The binder covered a patch of loops and short helices on a redoxin domain-containing protein from Actinomycetota, where aromatic side chains and exposed backbone lay among charged residues.

Target sequence: MRPPRPDIAAPELPARLRWIGAQRAPRMAELTAAGPVLVHFLDFAQLNSVRALPYLIAWEARYRDAGLATLGVHSPRFGFTGDRAALAPALERLGIRHPVADDSRYAVWHDYGCEGWPSLFLWGQGGALRWFAFGEGEYGATEAAIVDELRALDPDFEAPPPLEPLRASDAPDALVAPPTEEVFPGGSPTEPWRAGAGVDPLRLEYRAGGAHASIAAAGELRVALDGAAPRALEVAGPGLVDLALHPRHERHSLTLDADPGIEVYSVSFSAGVP

Starting minibinder: MSLLEENKENIFDLIEDLEEKYKDKLSPENFEKLKEILKKYRELAEKAKSAGEVVPLNYELAIEAFKFTKKNLQ

Helix 1 of the binder ran past the target's Arg84, Arg105 and Asp111, while helix 3 lay across its Gly79, Tyr106, Trp109 and His110. All structures and binding outcomes here were computed, and none was tested experimentally. Each variant was built from and compared with the reference, meaning the best design up to that point.

## Variant 1: Ala65→Pro

Applied to the starting binder, Ala65→Pro was predicted to be highly detrimental to binding. Alanine had only grazed the target's His110, and the variant could not be placed reliably. Proline lacks the amide hydrogen that a helix needs, so it probably distorted helix 3.

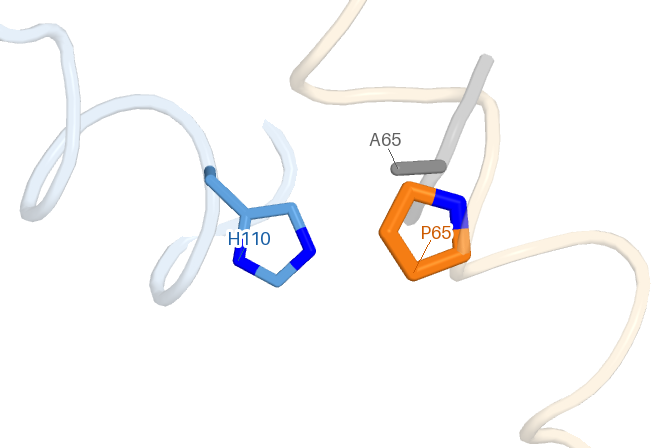
Ala65→Pro beside target His110, overlaid on the earlier pose, with the old side chain gray, the new one orange and the target blue. Throughout, dashed lines are the polar contacts of just the one model drawn; the text counts only contacts that most of the models share.

## Variant 2: Asn10→Ser

In the model, Asn10→Ser appeared to compromise binding severely. This helix 1 asparagine had rested against the target's Ser104 and Arg105 and hydrogen-bonded to the Ser104 backbone. No dependable complex emerged with serine, which may have been too short to preserve those contacts.

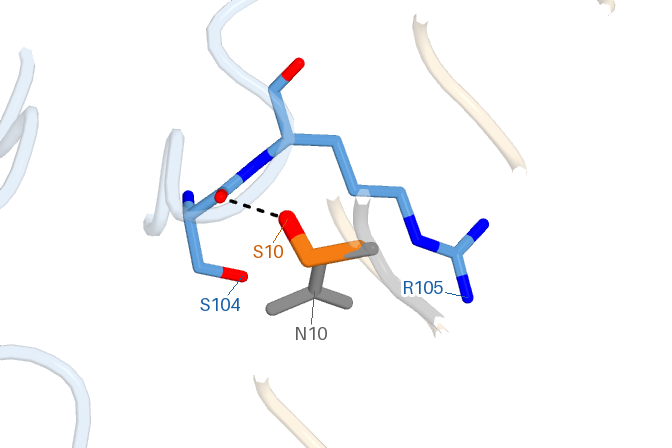
Asn10→Ser with target Ser104 and Arg105.

## Variant 3: Glu53→Asn

Predicted affinity for the Glu53→Asn variant went down sharply. Glu53, in helix 3, had sat near the target's Glu191, so removing its charge might have relieved a repulsion. Instead the binder's placement became uncertain, a result the contacts did not explain.

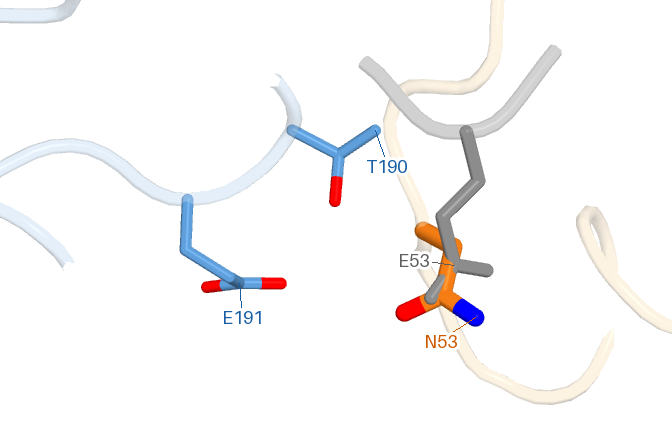
Glu53→Asn overlaid on the earlier pose, near target Thr190 and Glu191.

## Variant 4: Gly52→Asp

Relative to the reference, Gly52→Asp seemed to favor complex formation in the model. Glycine, in helix 3, had scarcely reached the target's Gly79 and Thr190. Aspartate fitted against Thr190 and Tyr265 and hydrogen-bonded to Tyr265 and the Gly79 backbone, suggesting that it filled a vacant polar site. Elsewhere, binder Asn10 gained a hydrogen bond to target Arg84, and binder Asp17 a salt bridge to target Arg105. This variant became the reference.

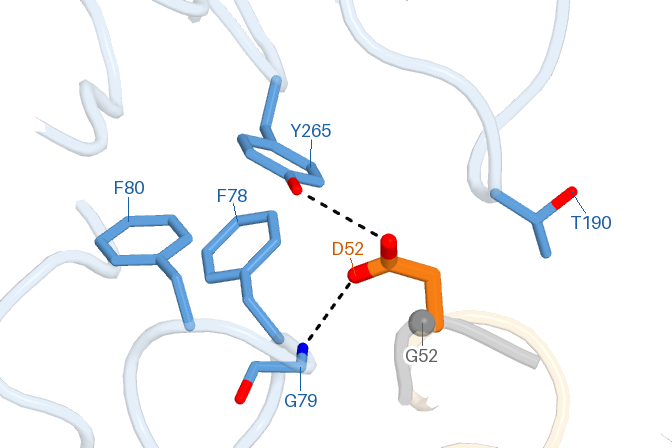
Gly52→Asp among target Gly79, Thr190 and Tyr265.

## Variant 5: Tyr59→Ile

With Tyr59→Ile, affinity was expected to stay about the same. From helix 3, isoleucine touched the target's Tyr106, Trp109 and Trp117 as tyrosine had, so this aromatic cluster apparently did not require an aromatic partner. The reference kept tyrosine.

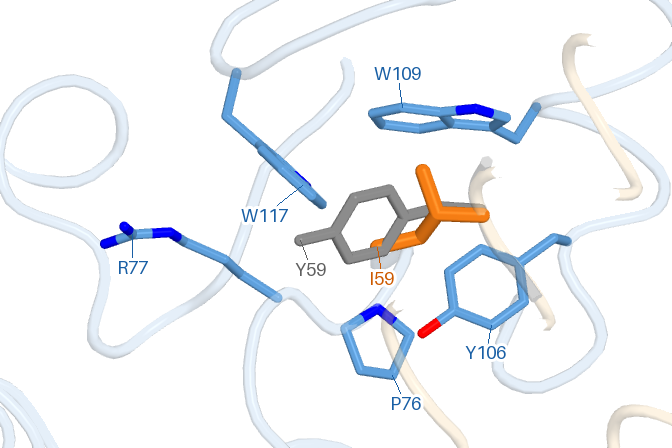
Tyr59→Ile facing target Tyr106, Trp109 and Trp117.

## Variant 6: Glu6→Asp

Glu6→Asp left the design a roughly equal binder by prediction. The shorter side chain on helix 1 gave up its contact and salt bridge with the target's Arg84, and binder Asn10 lost its hydrogen bond to the same arginine. These interactions seemed to contribute little, as is common for polar pairs competing with water. The mutation was not kept.

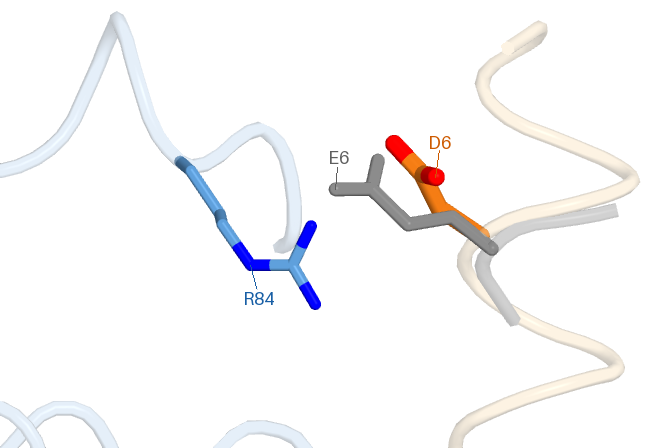
Glu6→Asp with target Arg84.

## Variant 7: Ala62→Ile

Ala62→Ile was predicted to be very harmful to binding. Ala62, in helix 3, had sat against the target's His110, close enough to hydrogen-bond to it through the binder backbone. The variant found no convincing placement, probably because a branched side chain could not fit so narrow a gap.

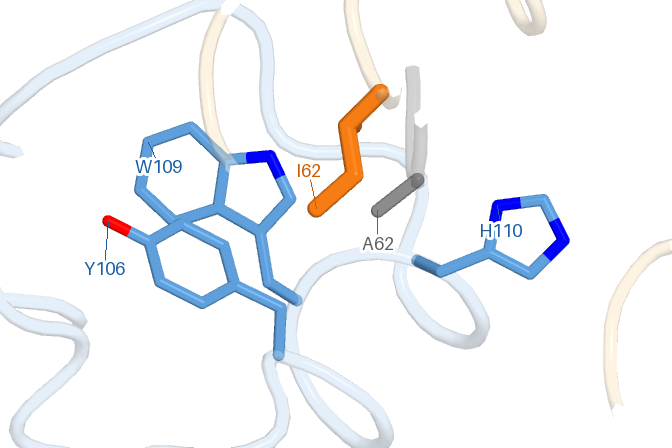
Ala62→Ile beside target Tyr106, Trp109 and His110.

## Variant 8: Pro56→Glu

In the calculation, Pro56→Glu appeared to boost binding. Neither residue made lasting contact with the target, but other parts of helix 3 engaged more closely. Binder Asn58 and Tyr59 gained hydrogen bonds to the target backbone at Ser104 and Glu115, respectively, and Ala62 reached target Tyr106, while Asn10 lost its bond to Ser104. Removing proline may have let the helix settle more favorably. The mutation joined Asp52 in the reference.

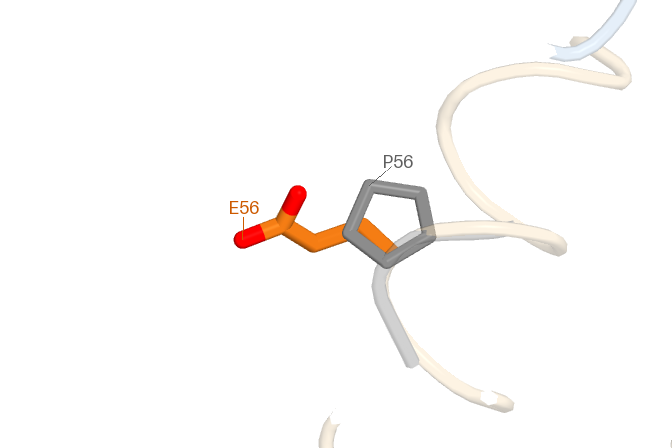
Pro56→Glu, with no target residue near enough to be drawn.

## Variant 9: Asn10→Tyr and Tyr22→Leu

Predicted affinity for the variant combining Asn10→Tyr and Tyr22→Leu fell steeply. In helix 1, Asn10 had contacted the target's Ser104 and Arg105 and hydrogen-bonded to Arg84, while Tyr22 had leaned on target His110. The new complex was poorly defined. Crowding at position 10 or loss of the ring at position 22 could have been responsible, but the two effects could not be separated.

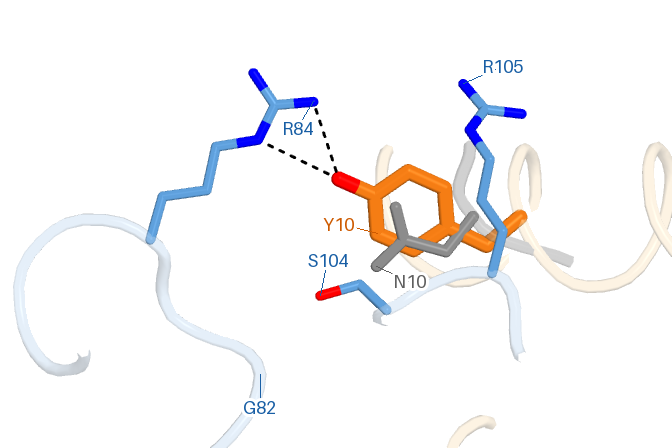
Asn10→Tyr among target Arg84, Ser104 and Arg105.

## Variant 10: Tyr59→Arg and Glu60→Gln

Compared with the reference, Tyr59→Arg with Glu60→Gln was predicted to favor complex formation. Arginine retained tyrosine's contacts with the target's Tyr106, Trp109 and Trp117 and its hydrogen bond to the Glu115 backbone. Position 60 had no persistent contact before or after. A cation can interact favorably with aromatic rings, and a less negative helix might suit the nearby Glu115, but neither mutation was tested alone. Both were carried forward.

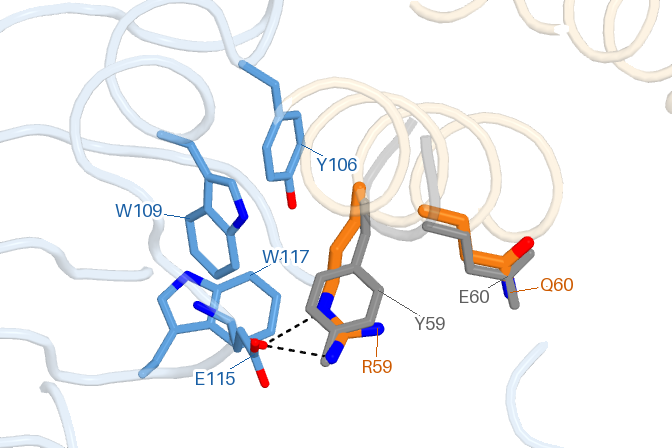
Tyr59→Arg and Glu60→Gln with target Tyr106, Trp109, Glu115 and Trp117.

## Variant 11: Ala51→Tyr

With Ala51→Tyr, affinity was expected to decrease greatly. Tyrosine kept this helix 3 position against the target's Gly79 and hydrogen-bonded to Tyr265, while binder Asp52 recovered a bond to Tyr265 that had lapsed. However, binder Leu3 lost contact with target Gly79 and Phe80, and binder Asp13 with target Arg105. The large ring may have displaced helix 1, at a cost the added hydrogen bonds could not repay.

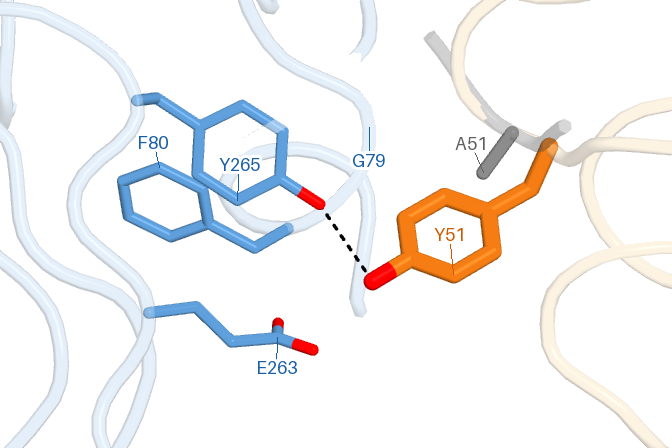
Ala51→Tyr near target Gly79, Phe80 and Tyr265.

## Variant 12: Asn7→Glu

Asn7→Glu left the design a far weaker binder by prediction. Asn7, in helix 1, had hydrogen-bonded to the backbone of the target's Gly79, and the variant had no reliable docking position. An asparagine side chain can donate a hydrogen bond to a carbonyl, whereas a charged glutamate cannot, which may explain the loss.

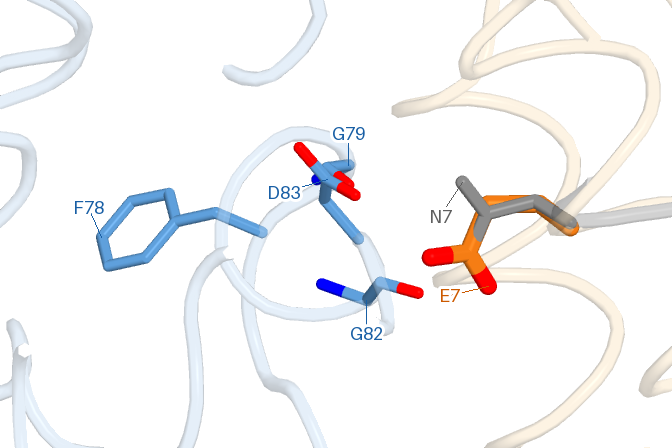
Asn7→Glu overlaid on the earlier pose, near target Gly79 and Asp83.

## Variant 13: Glu53→Tyr and Ala62→Gln

Applied together, Glu53→Tyr and Ala62→Gln were predicted to be strongly detrimental. Glu53 had only brushed the target's Thr190, whereas Ala62 had nestled against its Tyr106 and His110. The model could not settle on a bound arrangement. Crowding at position 62 would agree with the isoleucine result, but position 53 had also been sensitive, so either mutation could have been the cause.

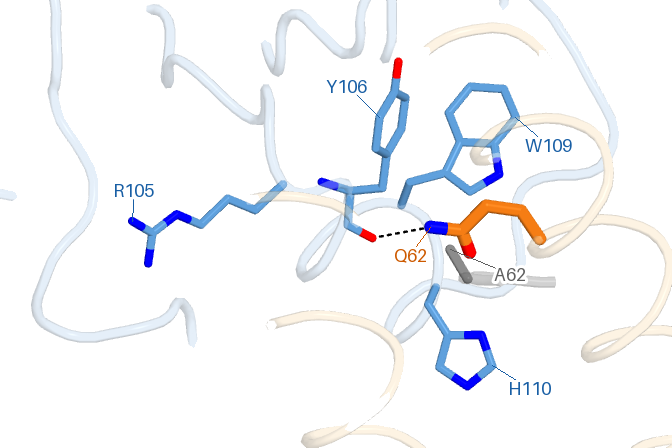
Ala62→Gln beside target Tyr106, Trp109 and His110.

## Variant 14: Asn58→Ile

As modelled, Asn58→Ile appeared to compromise binding. Isoleucine preserved the contact between helix 3 and the target's Tyr106 but could not hydrogen-bond to the Ser104 backbone. Losing that bond was the likely cost.

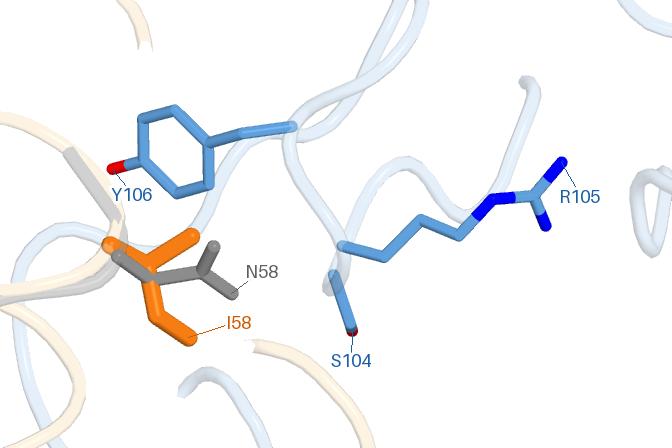
Asn58→Ile with target Ser104, Arg105 and Tyr106.

## Variant 15: Ser50→His

Predicted affinity for the Ser50→His variant stayed about the same. Serine, in the loop before helix 3, had hardly met the target's Thr190. Histidine lay against Thr190 and Glu191 and hydrogen-bonded to the latter, and binder Glu6 regained a salt bridge to target Arg84. Binder Leu3 and Ala51, however, lost contact with target Gly79, perhaps cancelling the gains. The reference was unchanged.

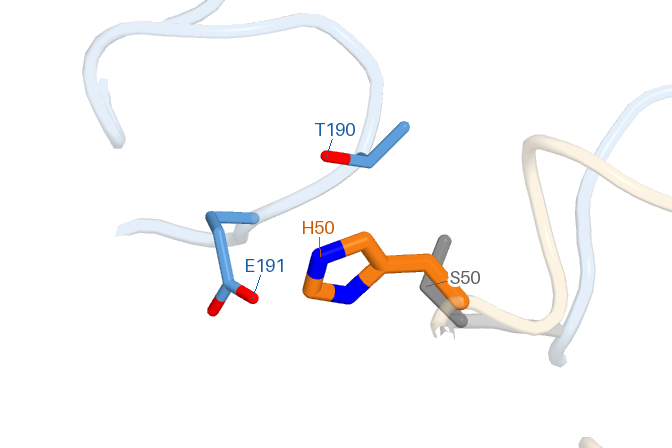
Ser50→His beside target Thr190 and Glu191.

## Variant 16: Ala51→Val

Relative to the reference, Ala51→Val was predicted to disfavor complex formation. Valine still touched the target's Gly79, and binder Val55 gained contact with target Pro76. As with tyrosine at this position, though, binder Leu3 came away from Gly79 and Phe80, again suggesting that extra bulk disturbed the seating of helix 1.

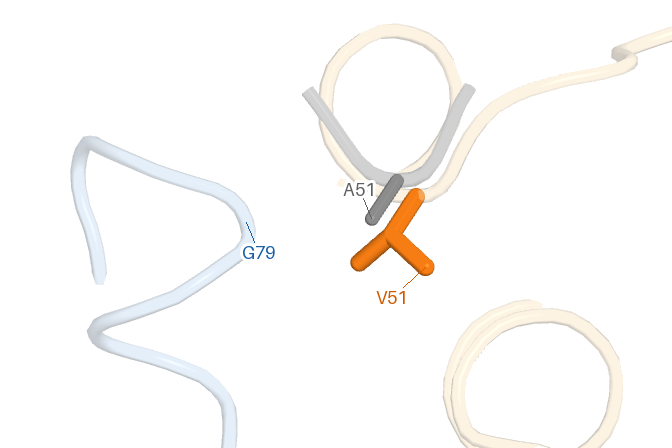
Ala51→Val against target Gly79.

## What the target wants from a binder

The best design was variant 10, which carried Gly52→Asp, Pro56→Glu, Tyr59→Arg and Glu60→Gln. It was predicted to bind far better than the starting design, with a confidently modelled interface.

Final sequence: MSLLEENKENIFDLIEDLEEKYKDKLSPENFEKLKEILKKYRELAEKAKSADEVVELNRQLAIEAFKFTKKNLQ

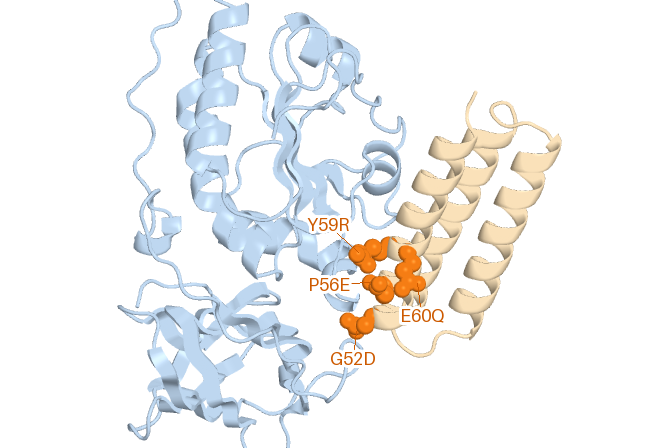
The final complex, with the target pale blue, the binder pale orange and the side chains that differ from the start as orange spheres.

The predictions favored short polar side chains beside the target's exposed backbone: binder Asn7 and Asp52 at Gly79, and Asn10 and Asn58 at Ser104. They favored alanine where helix 3 approached closely, at position 51 against target Gly79 and position 62 against target Tyr106 and His110. The target's aromatic cluster accepted tyrosine or isoleucine at position 59, while arginine accompanied by Gln60 fared better. Glutamate was preferred to proline at position 56 and was worth retaining at 53, although neither position had much direct contact.

The predictions argued against proline in helix 3, added bulk at positions 51 and 62, and replacement of the asparagines at 7, 10 and 58. The salt bridge to target Arg84 seemed dispensable, and new hydrogen bonds brought no predicted benefit when binder Leu3 simultaneously lost contact with target Gly79.